Client: A glutamate on one strand of my target, ferrous iron transport protein A from Pseudomonadaceae, is held by both a lysine and a histidine of my antibody Fv. What makes a better binder around it?

Target: MQSHQGVCRAGDVVSINILKGEPDERVMRLLLTQGIEVEVVEVLEGAVKLAVRAPGGMLIVEELAFPP

Starting design: VH: EVQLVESGGGLVKPGGSLKLSCAASGFTFSDYDMSWVRQTPEKRLEWVAMIRYDGNRKYYPDSVKGRFTISRDNAKNTLYLQMSSLRSEDTAMYYCARKSHAKGYDYWGQGTLVTVSS VL: DIQMTQSPASQSASLGESVTITCLASQTVKNNLAWYQQKPGKSPQLLIYAAKYLDDGVPSRFSGSGSGTKFSFKISSLQAEDFVSYYCQQYYYHRTTFGGGTKLEIK

Predicted complex (target, then binder):
């Protein structure tokens, strides 16, 4: 399992992606048993700090609505 | 087979309006964010609009904000770009592009040409 | 918005040589960087995503590297069909931006 933390605002996206080719059978077994976790770590003014945990070998991508 | 087919381009005078369409097939259109990207005569690529998969959020660069409106009809598998107050610098080939969170733009249409000239 | 500075704007090379193209971002885009090829009269086609992963069907002579603000794209053993244009793109922001392009010309 891998994890990613970040502060998210309205319009931001965190995506969890399979890398190229067919899904690794190990990744599929982890999805069937552990799933993907999205934990609200902290609620902030106008934002949320999220922790995302997903099987290793998946690609976690952030996409921000607005520049800082 | 993923296909994106743009239409509605043409010659228009400055200050005019034009509506572009993009017909999508070969994938579940309502699962994907979509964008319009234009290529100027100088071959520069410029993103001009993005709409979320459900149509609830839309994004524009400052260069077109207030003049262009992106929209989608998920029942018809069609993306639209309403352009108004057109300027000569809007002259470009307009591409419809499918957005992948992992990959950027994984499929592009053939483009439709918009020429803004007196 | 993020400025993407792509260099060189044009490059001459011979068959079988290698070339490297660079993109610099005005602030971090993490690994959210794509490389596109555009043949004359055609739309762009994705080659590389997330800075370093080849899209399906892309020959292994293409490669990408970098993270944050500096990215490189390399073509090894240039083939005749490779003498076309290339663009980088940051997609870390929904307000995505492209590099100015590189035209690769046969010597």
């Amino acid at each position: 399992m891998q994890s990613h933390q970040g502060v998210c605002r309205a319009g931001d996206v965190v995506s969890i992606n399979i890398l190229k080719g067919e899904p690794d059978e190990r990744v599929m077994r982890l999805l069937l048993t552990q799933g993907i976790e999205v934990e609200v770590v902290e609620v902030l003014e106008g934002a949320v700090k999220l922790a995302v945990r997903a099987p290793g070998g998946m690609l976690i991508v952030e996409e921000l609505a607005f520049p800082p | 087979e993923v296909q994106l087919v743009e239409s509605g381009g043409g010659l228009v005078k400055p200050g005019g309006s034009l509506k572009l369409s993009c017909a999508a097939s070969g994938f579940t259109f309502s699962d994907y964010d979509m964008s319009w990207v234009r290529q100027t005569p100088e071959k520069r690529l410029e993103w001009v609009a993005m709409i979320r998969y459900d149509g609830n959020r839309k994004y524009y660069p400052d260069s077109v904000k207030g003049r262009f409106t992106i929209s989608r009809d998920n029942a018809k598998n069609t993306l639209y770009l309403q352009m108004s107050s057109l300027r000569s610098e809007d002259t470009a080939m307009y591409y419809c592009a499918r957005k992948s969170h992992a990959k950027g733009y994984d499929y592009w249409g053939q483009g439709t040409l918009v020429t803004v000239s007196s | 918005d993020i400025q993407m500075t792509q260099s060189p704007a044009s490059q001459s090379a011979s068959l079988g040589e290698s070339v490297t193209i660079t993109c610099l971002a005005s602030q971090t885009v993490k690994n959210n960087l794509a490389w596109y090829q555009q043949k004359p009269g055609k739309s762009p086609q994705l080659l590389i995503y997330a800075a370093k992963y080849l899209d399906d069907g892309v020959p292994s002579r293409f490669s990408g590297s970098g993270s944050g603000t500096k990215f490189s794209f390399k073509i090894s053993s240039l083939q005749a069909e490779d003498f076309v244009s290339y663009y980088c793109q940051q997609y870390y922001y929904h307000r995505t931006t492209f590099g100015g392009g590189t035209k690769l010309e046969i010597k």

Consultant: Every structure and change in binding here is computed, not measured in a lab. Numbering sequentially along each chain, that glutamate is target Glu63, held by heavy Lys99 and His101. Beside it, target Glu62 pairs with light Lys30, while light CDR3 runs along target Leu64 to Pro68. Each mutant is made from the best design so far, the template.

Client: What happens with heavy K99D and light K30M?

Consultant: The mutant ranks far worse. The lysines form salt bridges with target Glu63 and Glu62, respectively. Aspartate probably repels the first, and methionine offers no charge to the second, but no reliable pose emerges to confirm this.

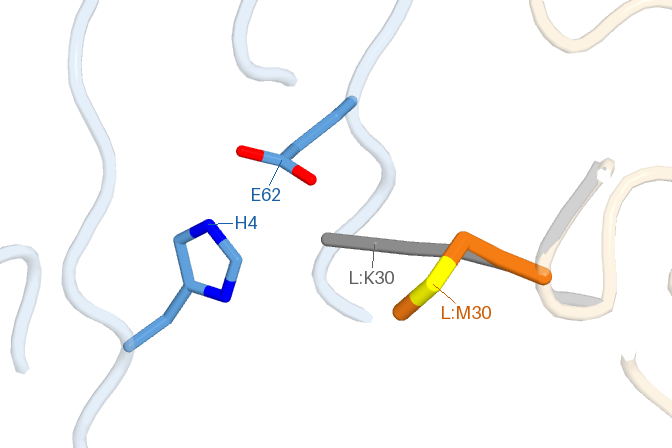
Light K30M, laid onto the template's pose near target His4 and Glu62, with the old side chain gray, the new one orange and target residues blue. Only one of the repeated predictions is pictured each time, with dashes for its possible hydrogen bonds; a bond that most other predictions lack is treated as absent in the text.

Client: And heavy R52K with light Y93W?

Consultant: It underperforms in silico. Light Tyr93 lies against target Leu64, Phe66, Pro67 and Pro68, whereas tryptophan misses both prolines. Heavy position 52 only grazes target Val13 either way, yet heavy Arg57 and Tyr59 lose their contacts. Either swap could be responsible.

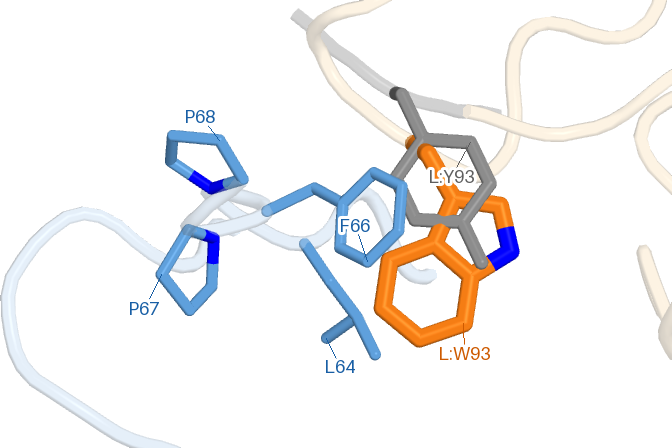
Light Y93W with target Leu64, Phe66, Pro67 and Pro68.

Client: How about heavy H101N with light Y93F?

Consultant: This is expected to be a much weaker binder. Heavy His101 rests on target Ser15 and hydrogen-bonds to Glu63, which the shorter asparagine may fail to reach. Phenylalanine removes only a hydroxyl, so I suspect the histidine swap, although the mutant cannot be placed with confidence.

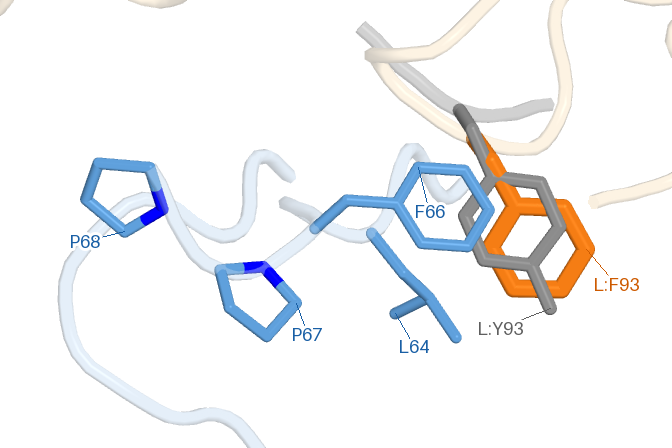
Light Y93F with target Leu64, Phe66, Pro67 and Pro68.

Client: What about light L54F and Y93R?

Consultant: The modelled interaction gets weaker. Arginine keeps target Leu64 and Pro68 and hydrogen-bonds to the Phe66 backbone, but gives up tyrosine's packing on Phe66 and Pro67. A flat ring may suit that nonpolar stretch better. Light position 54 makes no lasting contact before or after.

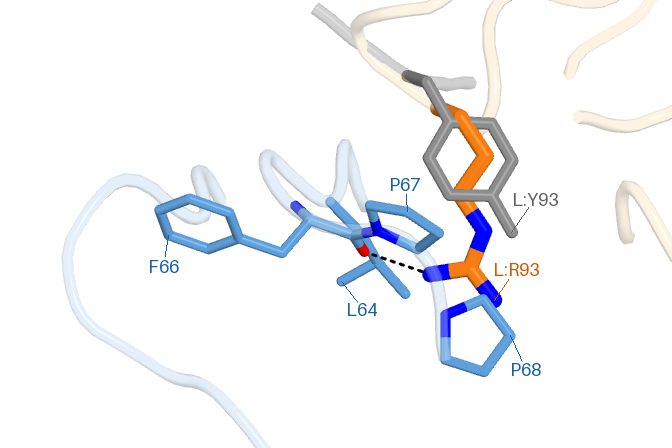
Light Y93R beside target Leu64, Phe66, Pro67 and Pro68.

Client: Light Y92R together with H94F?

Consultant: That ranks better and becomes the template. Light Arg92 turns packing against target Glu62 into a salt bridge. Light Phe94 gives up histidine's hydrogen bond to the target Gly11 backbone but adds nonpolar contact with Val13. Both positions keep their backbone hydrogen bonds to target Leu64. Charge pairing and hydrophobic packing could each contribute.

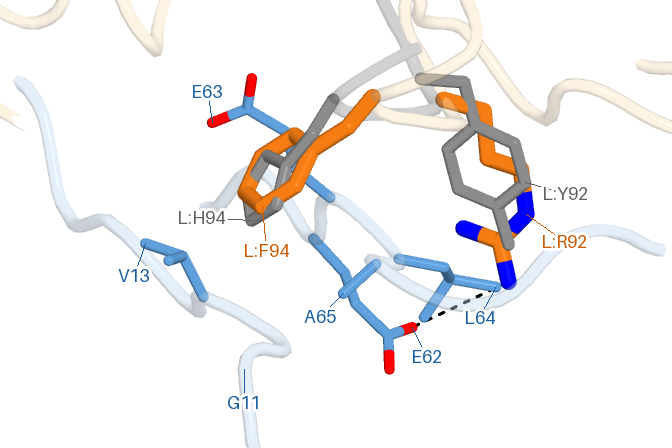
Light H94F and Y92R with target Gly11, Val13 and Glu62 to Ala65.

Client: What do light F94H and R95P do?

Consultant: They make the modelled interaction much weaker. The restored histidine keeps target Ala65 and the backbone bond to Leu64, but lacks phenylalanine's packing on Val13, Glu63 and Leu64. Proline loses light Arg95's contact with target Pro67, and its rigid backbone may distort the loop.

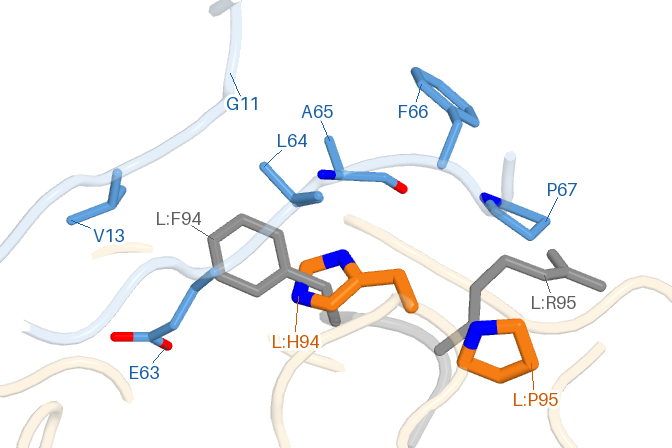
Light F94H and R95P with target Gly11, Val13 and Glu63 to Pro67.

Client: And two methionines, light R92M and R95M?

Consultant: The pair ranks worse. Light Met92 touches target Glu62 and Leu64 but cannot form the salt bridge, while light Met95 still meets target Pro67. The missing charge pair is a plausible cause.

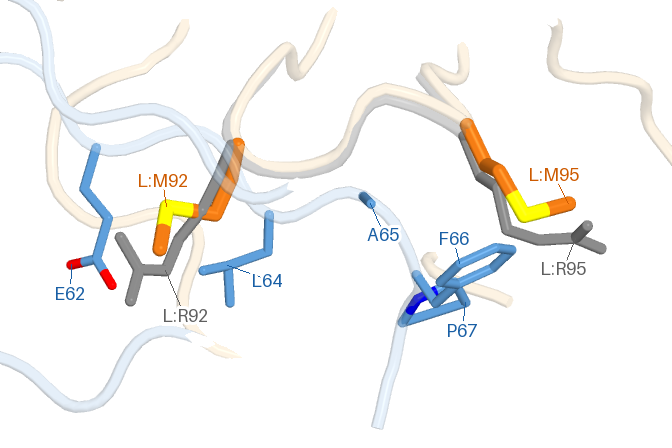
Light R92M and R95M with target Glu62 and Leu64 to Pro67.

Client: How does heavy R52S with light Y93L fare?

Consultant: It underperforms in silico. Serine loses heavy Arg52's faint touch on target Gly11 and Val13, and heavy Arg57 and His101 also lose packing. Leucine holds target Leu64 but trades Pro68 for Pro67. The effects of the two swaps cannot be separated.

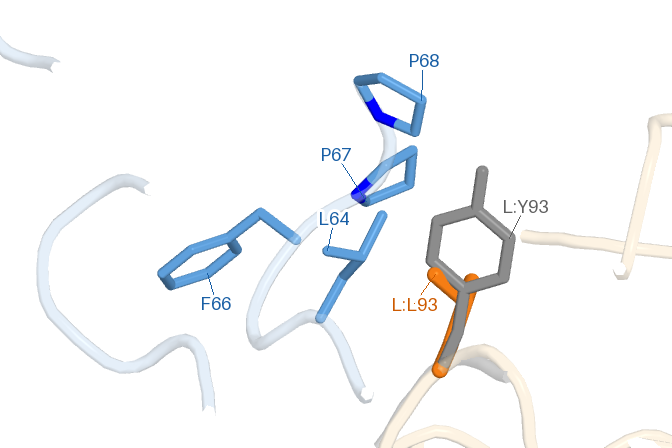
Light Y93L with target Leu64, Phe66, Pro67 and Pro68.

Client: Suppose light F94H comes with R95Q?

Consultant: A weaker binder is expected. Light His94 hydrogen-bonds to target Glu63 and the Gly11 backbone but leaves Val13, and heavy His101 loses its own hold on target Glu63. The histidines may compete. Glutamine keeps the contact with target Pro67, and the milder drop suggests that proline at light 95 carries a cost of its own.

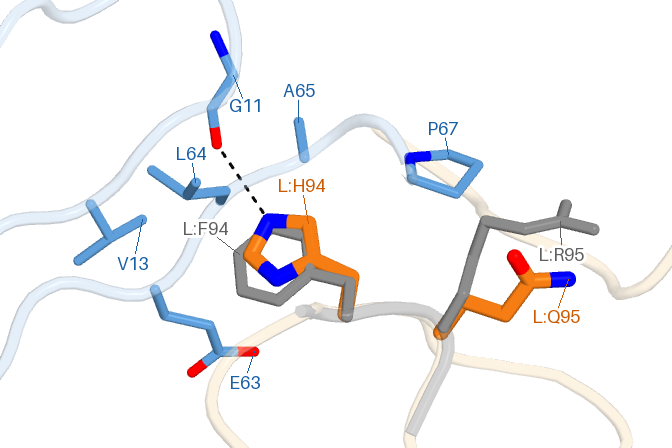
Light F94H and R95Q with target Gly11, Val13, Glu63 to Ala65 and Pro67.

Client: What of light L54Y and Y91H?

Consultant: The ranking is essentially unchanged, so the template stays. Light position 91 only brushes target Glu63 with either ring, and light Tyr54 drops a marginal contact with target Lys20. Heavy His101 slips off target Val13, apparently at little cost.

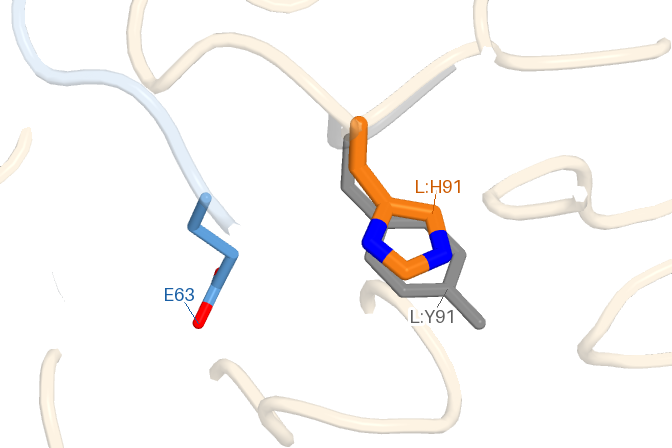
Light Y91H near target Glu63.

Client: Light N32M with L54F?

Consultant: That mutant ranks worse. Light Asn32 hydrogen-bonds to the backbone of target Glu62, while methionine merely leans on Val61 and Glu62. Light Phe54 has no stable contact. Since that position is peripheral, I infer that the added packing does not repay the lost hydrogen bond.

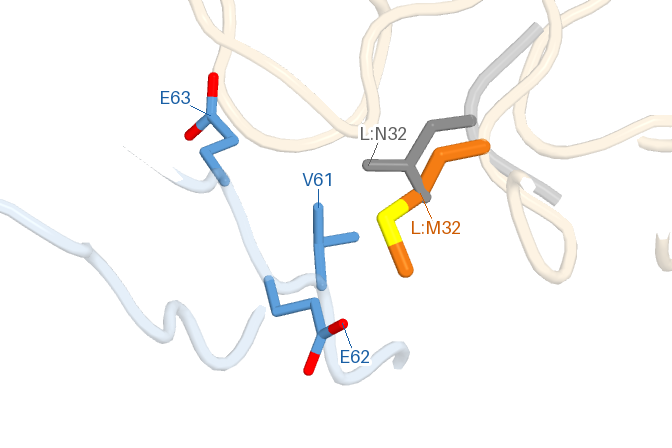
Light N32M with target Val61, Glu62 and Glu63.

Client: And heavy Y59G with light R95T?

Consultant: It underperforms by a wide margin in silico. Heavy Tyr59 covers target Ala65 and light Arg95 meets target Pro67, but neither smaller replacement stays in contact. Heavy His101 also loses packing on target Ser15 and Glu63, which suggests the loosening spreads.

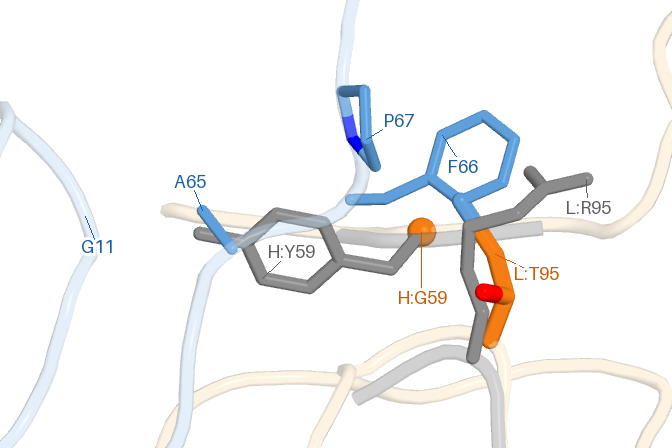
Heavy Y59G and light R95T with target Gly11 and Ala65 to Pro67.

Client: What comes of heavy K99Y and light Q27K?

Consultant: The modelled interaction weakens. Heavy Tyr99 touches and hydrogen-bonds to target Glu63, but a neutral hydroxyl probably cannot match lysine's salt bridge. Light position 27 contacts target Pro68 either way.

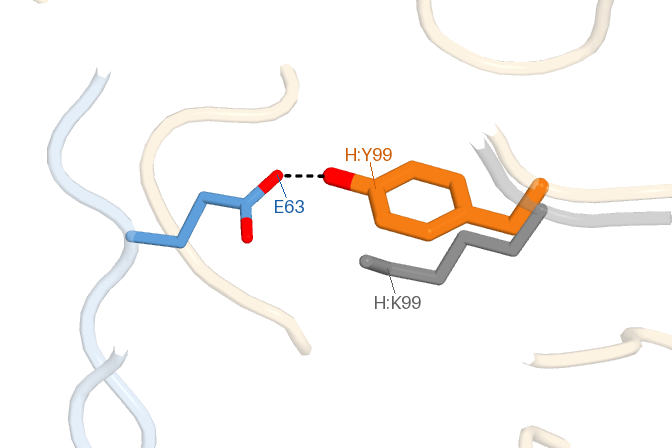
Heavy K99Y with target Glu63.

Client: How about light L54Y with R92Q?

Consultant: It is expected to bind more weakly. Light Gln92 keeps the backbone bond to target Leu64 but loses the salt bridge to Glu62. Light Tyr54 just skims target Lys20, as leucine does. Because L54Y also appears in a mutant that ranks level, the lost arginine is the likelier cause.

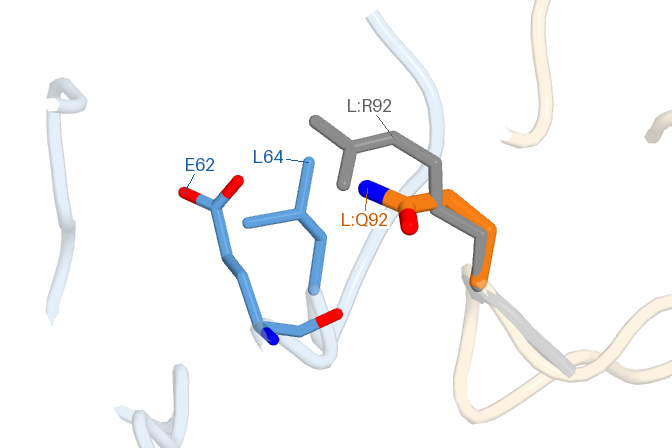
Light R92Q with target Glu62 and Leu64.

Client: And heavy S100T with K103Y?

Consultant: This mutant outperforms the template in silico and replaces it. Neither original residue has a lasting contact. Heavy Tyr103 now hydrogen-bonds to the backbone of target Ile18 and lies against Lys20, while heavy Thr100 grazes target Glu63. Light Tyr49 also settles against target Lys20, and light Asp55 forms a salt bridge with it. Engaging this lysine seems to outweigh some packing lost elsewhere, though neither swap is tested alone.

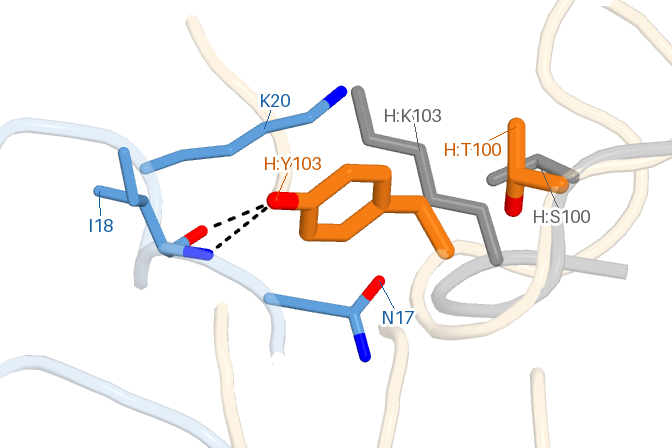
Heavy K103Y and S100T with target Asn17, Ile18 and Lys20.

Client: What about heavy D31N and light K52Q?

Consultant: It ranks about the same, and the template is kept. Neither position engages the target consistently before or after, which may be why removing their charges matters little.

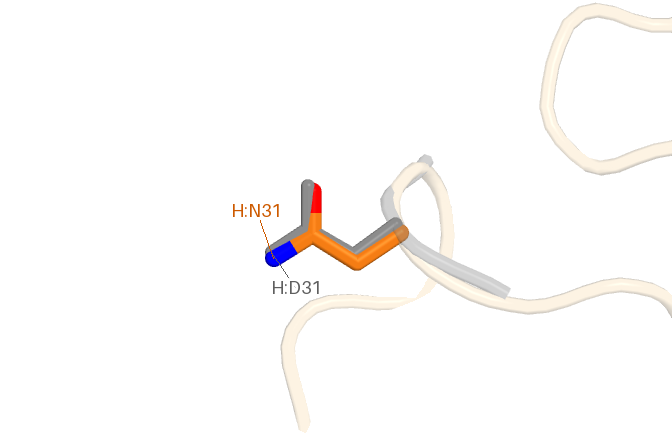
Heavy D31N, with no target residue close enough to be drawn.

Client: Which design is best overall?

Consultant: The one carrying light Y92R and H94F with heavy S100T and K103Y. It ranks far better than the start, and its interface is predicted with confidence.

Final design: VH: EVQLVESGGGLVKPGGSLKLSCAASGFTFSDYDMSWVRQTPEKRLEWVAMIRYDGNRKYYPDSVKGRFTISRDNAKNTLYLQMSSLRSEDTAMYYCARKTHAYGYDYWGQGTLVTVSS VL: DIQMTQSPASQSASLGESVTITCLASQTVKNNLAWYQQKPGKSPQLLIYAAKYLDDGVPSRFSGSGSGTKFSFKISSLQAEDFVSYYCQQYRYFRTTFGGGTKLEIK

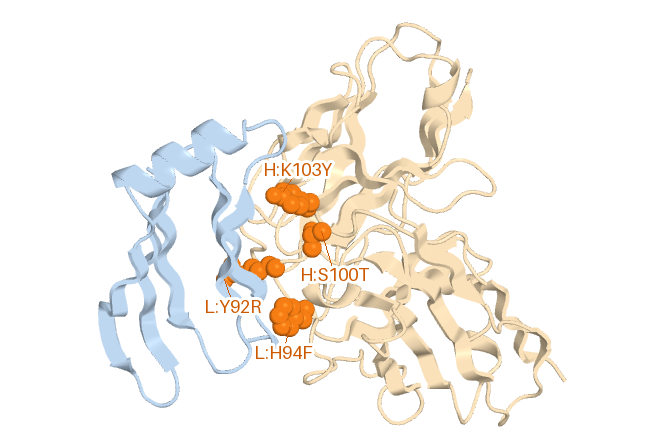
The whole final complex, with the target pale blue, the binder pale orange and side chains that differ from the start as orange spheres.

Client: So what does this target want from a binder?

Consultant: The predictions favor positive charges facing its adjacent glutamates: heavy Lys99 at target Glu63, supported by heavy His101, and light Lys30 and Arg92 at target Glu62. They also favor hydrogen bonds to that strand's backbone, from the amide of light Asn32 and the main chain of light 92 and 94.

Around this polar centre they favor aromatic rings: light Phe94 at target Val13, light Tyr93 along target Leu64 and Phe66 to Pro68, and heavy Tyr59 over target Ala65. Heavy Tyr103, which comes with Thr100, joins light Tyr49 and Asp55 around target Lys20.

Since the swaps come in pairs, individual preferences remain inferences. Still, the predictions argue against neutralizing or reversing those positive charges, replacing heavy His101 or light Asn32, Tyr93 or Phe94, stripping heavy Tyr59 of its ring, or putting proline or threonine at light 95.